The target is the Arf-GAP domain of human Arf-GAP with coiled-coil, ANK repeat and PH domain-containing protein 1.

Target sequence: GHVVAQVQSVDGNAQCCDCREPAPEWASINLGVTLCIQCSGIHRSLGVHFSKVRSLTLDSWEPELVKLMCELGNVIINQIYEARVEAMAVKKPGPSCSRQEKEAWIHAKYVEKKFLTKLPEIR

Starting minibinder: MLTRSEKLKRMLKVSEKIIKKFRKEFPGLGIPRKYKKAMVNKVLILKVFSDDDDGDDSDEEYEAAALAVLEAIADAANN

Co-folded model of the target and the binder:
Amino acid sequence: GHVVAQVQSVDGNAQCCDCREPAPEWASINLGVTLCIQCSGIHRSLGVHFSKVRSLTLDSWEPELVKLMCELGNVIINQIYEARVEAMAVKKPGPSCSRQEKEAWIHAKYVEKKFLTKLPEIR
Amino acid sequence: MLTRSEKLKRMLKVSEKIIKKFRKEFPGLGIPRKYKKAMVNKVLILKVFSDDDDGDDSDEEYEAAALAVLEAIADAANN
Repeated sequence: GHVVAQVQSVDGNAQCCDCREPAPEWASINLGVTLCIQCSGIHRSLGVHFSKVRSLTLDSWEPELVKLMCELGNVIINQIYEARVEAMAVKKPGPSCSRQEKEAWIHAKYVEKKFLTKLPEIR
Repeated sequence: MLTRSEKLKRMLKVSEKIIKKFRKEFPGLGIPRKYKKAMVNKVLILKVFSDDDDGDDSDEEYEAAALAVLEAIADAANN
């Protein structure tokens, strides 16, 4: 029903957070991002400590969880987890990239945190 | 015996309270609010959806987890 439409309407959420595949129907509820089915499978392989996956179409959603998804979302999370991608000149995978390429990206991004924003100094 | 929705409401209230307290205690840190919110809620969501719940989590348990995340962020900002 309405959950998938509501979550996908948030800026950036109409494409998979990790490969830009359009119309993602999966989500990581702790990270606050939307995912295509292939990237969602890779996220499941990371373990719940890193990513807890739920279907936007097949699972029930508490209203508070929907609200959290709408307050975070792909734009905000990628500003954190992909902050250094341009500076490092690395190439984010697209929808047509192999599963292996997407898996390597997802591991680097969320497990190794290679592209994570560098926090500002205490002032 | 709280429902998932009630646990989420409590989690969100505690998250906002602790982030606000941290900002007041460390006003010189330039860490964006949404960064703190993303990192705290990432951890607290897992507590809400834990299968191995011995009972309802207390506000103190959510507060301890949120503070641990924020202290780690502050430590990283110093390095």

All structures here, and all judgments of whether a replacement strengthens, weakens or preserves binding, are computed rather than measured.

Under I45T, predicted binding to the target is far worse than for the starting design, our incumbent. Binder Ile45, in helix 2, rests against target Ile29, Asn30 and Leu68. The candidate cannot be placed reliably, suggesting that the smaller, more polar threonine poorly suits this largely hydrophobic patch.

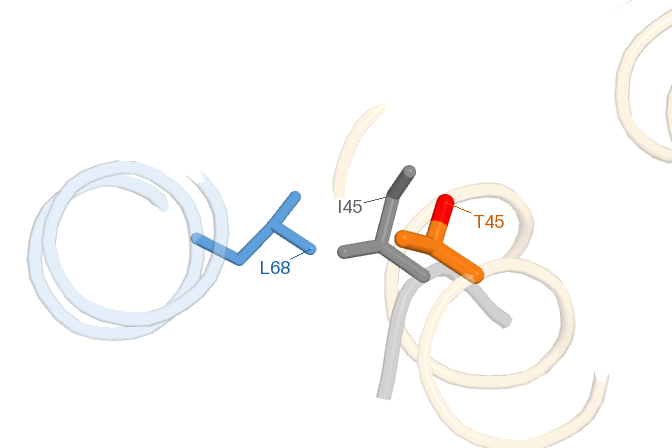
I45T near target Leu68, with the old binder overlaid on the new pose; the old side chain is gray, the new orange and the target's blue. Throughout, dashed lines are the polar contacts of just the one model drawn; the discussion ignores those that don't recur across predictions.

S5N+K9W+Y35L has this modelled consequence for complex formation: a large loss. In binder helix 1, Ser5 hydrogen-bonds to target Glu64 and Lys9 forms a salt bridge with it; in helix 2, Tyr35 covers target Ile80, Thr117 and Leu119. No dependable pose remains, and disturbing either patch could be responsible.

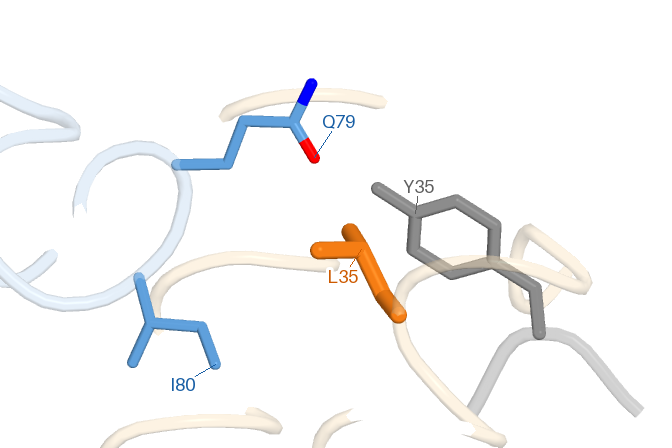
Y35L near target Gln79 and Ile80, with the old binder overlaid.

The candidate R10A+G28K+I31V is predicted to be strongly affinity-reducing. Binder Arg10, in helix 1, has no steady partner, while in the loop Gly28 grazes target Ile122 and Ile31 meets target Pro120. These modest contacts do not explain why the pose becomes uncertain.

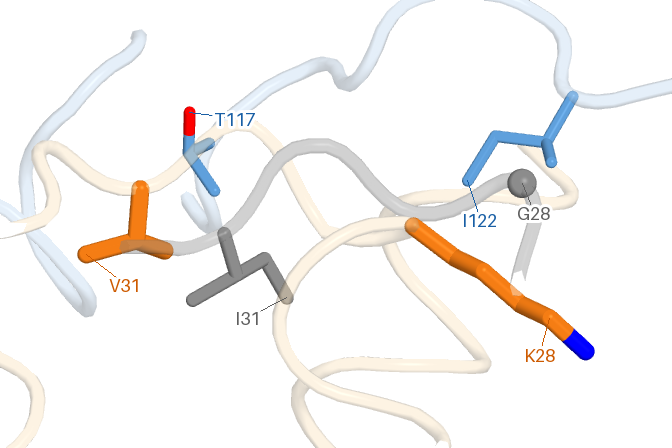
I31V and G28K near target Thr117 and Ile122, with the old binder overlaid.

Under G28E+L46S+A76L, computed binding is worse. Binder Leu46, in helix 2, packs against target Asn30, His49 and Lys52; serine offers only a hydrogen bond to Asn30. Binder Glu28 finds no steady partner, although Leu76 in helix 3 makes fuller contact with target Leu119. Lost packing may outweigh that gain, but neighboring contacts also shift.

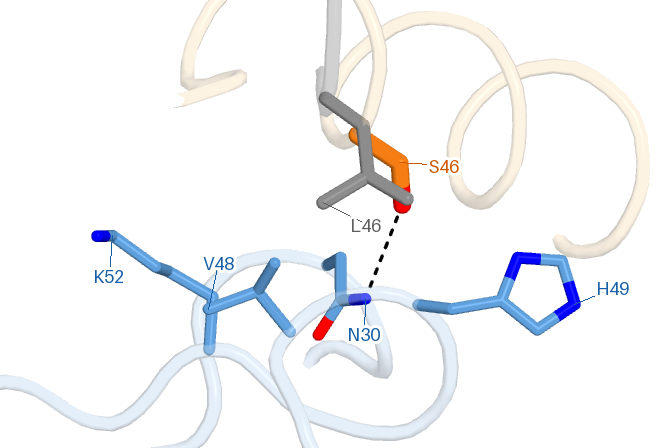
L46S beside target Asn30, Val48, His49 and Lys52.

For M39V+F49W+A74F, the expected consequence is a large loss of binding. In binder helix 2, Met39 contacts target Tyr81, and Phe49 sits among target Ile29, Lys52, Arg54, Glu62 and Leu65; binder Ala74, in helix 3, has no lasting contact. No reliable complex emerges. Tryptophan may overfill the phenylalanine site, though its effect is not isolated.

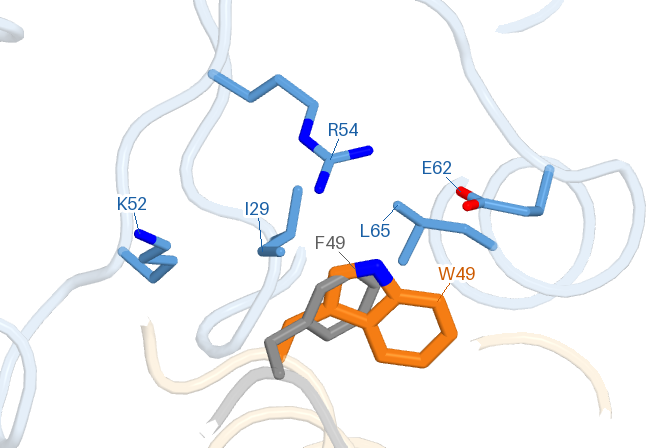
F49W among target Ile29, Lys52, Arg54, Glu62 and Leu65.

N78L is classed as roughly affinity-neutral in prediction, so the incumbent stays. Binder Asn78, in helix 3, only brushes target Ile122, and leucine makes no steady contact. The position appears peripheral, although binder Leu46 and Phe49 shed some packing.

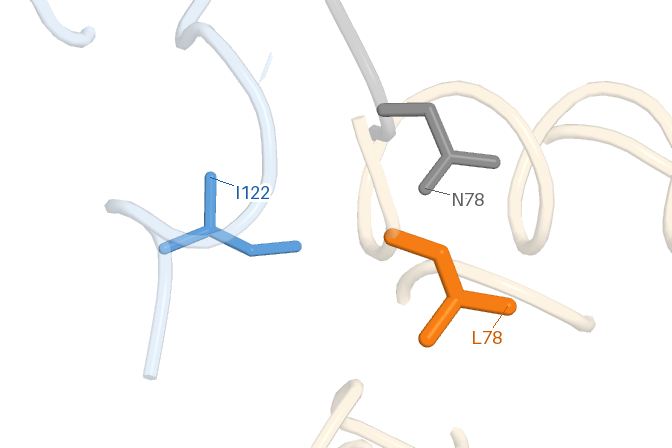
N78L near target Ile122.

Under R23E, predicted binding is better, and this candidate becomes the incumbent. Neither side chain at this helix 1 position steadily touches the target, and binder Phe49 loses contact with target Glu62, so contacts do not explain the gain. Reversing a charge might ease repulsion within this lysine-rich helix.

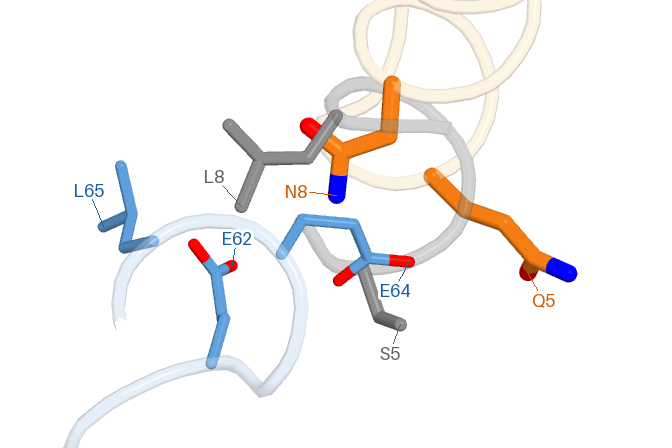
R23E, with no target residue close enough to draw.

I45T, now made alongside the retained Glu23, brings a large loss in modelled complex formation. Binder Thr45 still reaches target Ile29 and Asn30 but misses Leu68. Seen alone in both backgrounds, the replacement suggests that isoleucine's nonpolar bulk matters here.

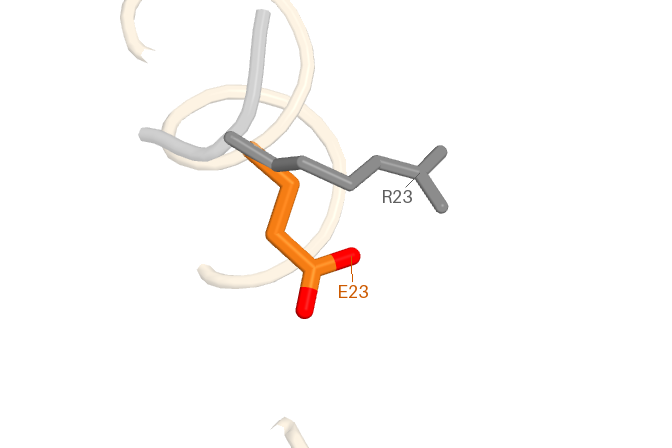
I45T among target Ile29, Asn30, Leu65 and Leu68.

The candidate K34R+F49S+A77E is computed to be strongly affinity-reducing. In the incumbent, Lys34 of helix 2 lies against target Ile76, and Ala77 of helix 3 against target Leu119; the candidate has no trustworthy pose. Removing the ring of binder Phe49 and putting a charge beside a leucine are both plausible costs.

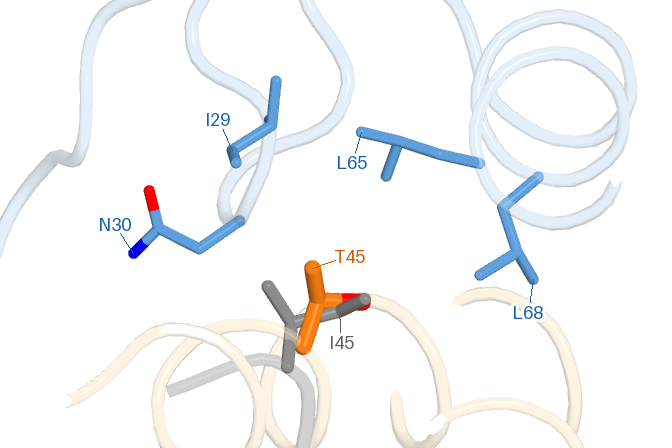
F49S among target Ile29, Lys52, Arg54, Glu62 and Leu65.

Under I31V+K34Y+K42E, expected binding is better, and all three replacements join R23E in the incumbent. Binder Val31 touches target Leu119, as Ile31 does in the preceding incumbent. Binder Tyr34 keeps target Ile76 and adds Ile80, plausibly because a ring covers more hydrophobic surface. In helix 2, Glu42 preserves lysine's packing against target Asn30 and Leu31 and its hydrogen bond to target Tyr81. No single replacement can take the credit.

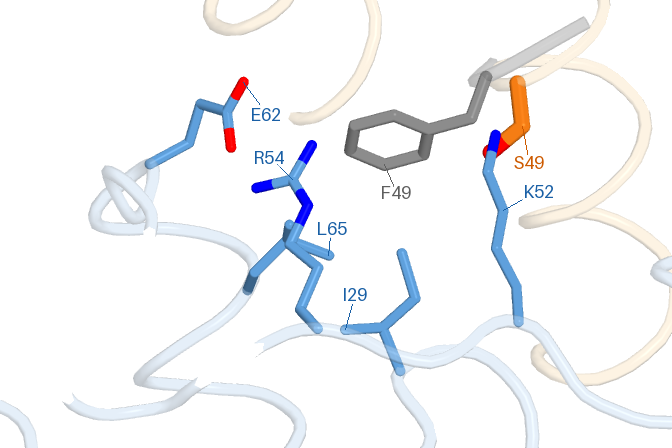
K42E beside target Asn30, Leu31, Phe50 and Tyr81.

The computed consequence of L8Y for complex formation is a large loss. Binder Leu8, in helix 1, lies against target Glu62 and Glu64; tyrosine keeps both and adds Leu65. However, binder Phe49 loses that same Leu65, and binder Met39 leaves target Ile80 and Tyr81. The larger ring seems to gain its contact by displacing others.

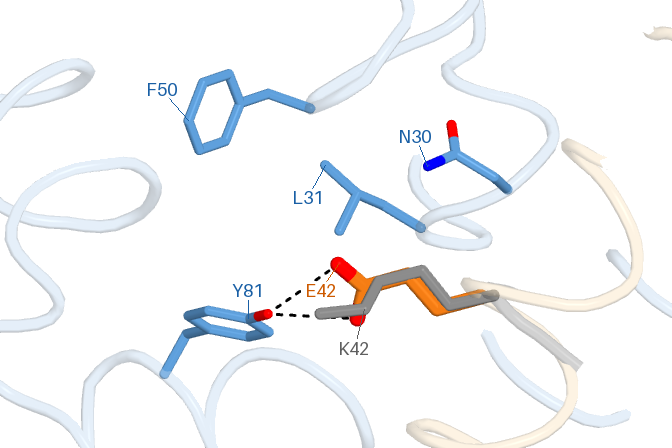
L8Y with target Ile29, Arg54, Glu62, Glu64 and Leu65.

S5F+Y35F+E42Q is predicted to reduce affinity sharply. Binder Phe5 cannot make serine's hydrogen bond to target Glu64, and the salt bridge from binder Lys9 also disappears. Binder Phe35, lacking the hydroxyl, keeps target Ile80 but loses Thr117 and Leu119. Binder Gln42 retains glutamate's contacts, which points tentatively toward the other replacements.

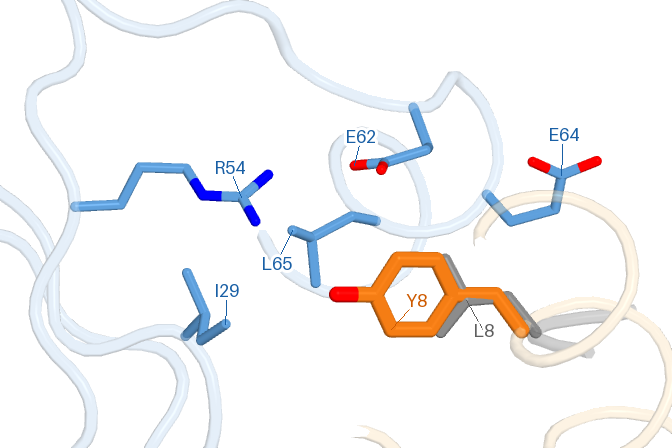
Y35F near target Ile80, Leu116, Thr117 and Leu119.

Under S5T+Y35T+E42R, modelled binding is far worse. Binder Thr5 loses the hydrogen bond to target Glu64, and binder Thr35 no longer reaches target Thr117. Binder Arg42 leaves glutamate's site, bonding to the backbone of target Ile122 and approaching target Lys113. Repulsion between these positive charges may compound the lost contacts.

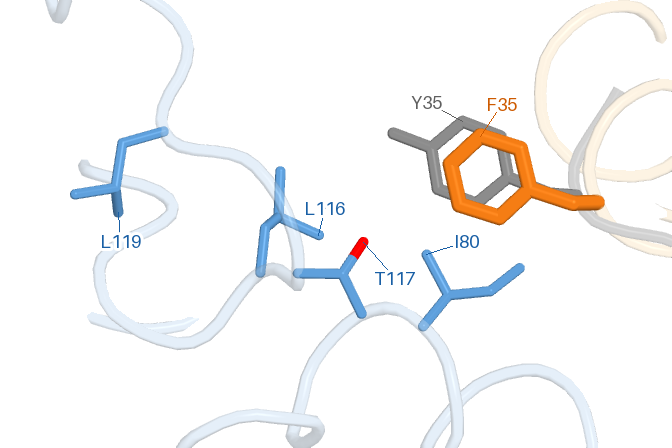
E42R with target Asn30, Leu31, His49, Phe50, Tyr81 and Ile122.

For S5Y+N41F+A76Y, the predicted consequence is a large loss of binding. Binder Tyr5 trades the bond to target Glu64 for packing against Glu62 and Pro63. In helix 2, Phe41 keeps target Leu68 and adds Leu72, while binder Tyr76 settles against target Lys118 and Pro120. Contacts elsewhere lapse, including binder Phe49 with target Arg54, so the added bulk may disturb the overall fit.

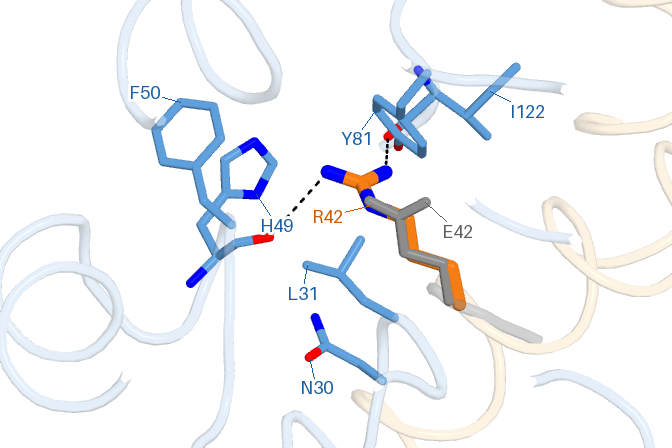
N41F beside target Leu68 and Leu72.

The candidate V40I+A76D+A77D is computed to be affinity-reducing. Binder position 40, in helix 2, has no steady contact either way. In helix 3, Asp76 loses alanine's light touch on target Leu119 and Pro120, and Asp77 merely skims the Leu119 that alanine packs against. Carboxylates probably suit this nonpolar surface poorly.

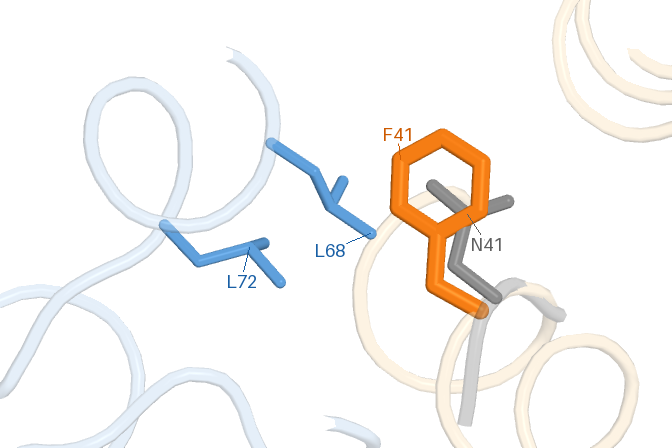
A77D and A76D near target Leu116, Thr117, Lys118 and Leu119, with the old binder overlaid.



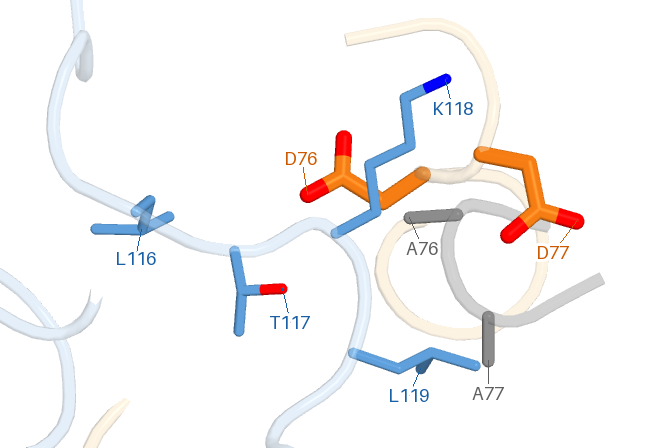
A77D and A76D in close-up with target Leu116, Thr117, Lys118 and Leu119, the old binder laid onto the new pose.

The best design carries R23E+I31V+K34Y+K42E and is predicted to bind far better than the start, with a confidently modelled interface.

Final sequence: MLTRSEKLKRMLKVSEKIIKKFEKEFPGLGVPRYYKKAMVNEVLILKVFSDDDDGDDSDEEYEAAALAVLEAIADAANN

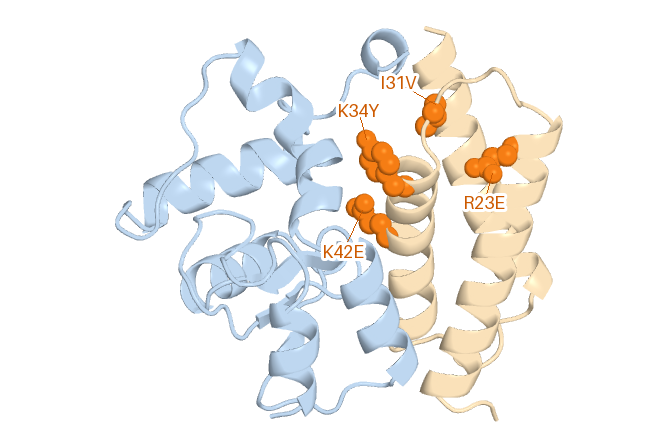
The final complex, with the target pale blue, the binder pale orange and the side chains changed by R23E+I31V+K34Y+K42E as orange spheres.

The predictions favor an interface carried by binder helix 2. They prefer nonpolar Ile45 against target Ile29 and Leu68 and, on the evidence of combined replacements, Leu46 and Phe49 nearby and tyrosines at 34 and 35 over target Ile80. Binder position 42 appears to need a side chain that fits beside target Asn30 and Leu31 and hydrogen-bonds to Tyr81, as glutamate does.

On the flanks, they favor binder Ser5 and Lys9 as polar partners for target Glu64, leucine at binder position 8, and small, uncharged Ala76 and Ala77 near target Leu119. Away from the interface, glutamate is preferred to arginine at binder position 23. They disfavor shrinking the hydrophobic anchors into polar residues, placing charge against target Leu119, and adding bulk that wins a local contact at the expense of the surrounding fit.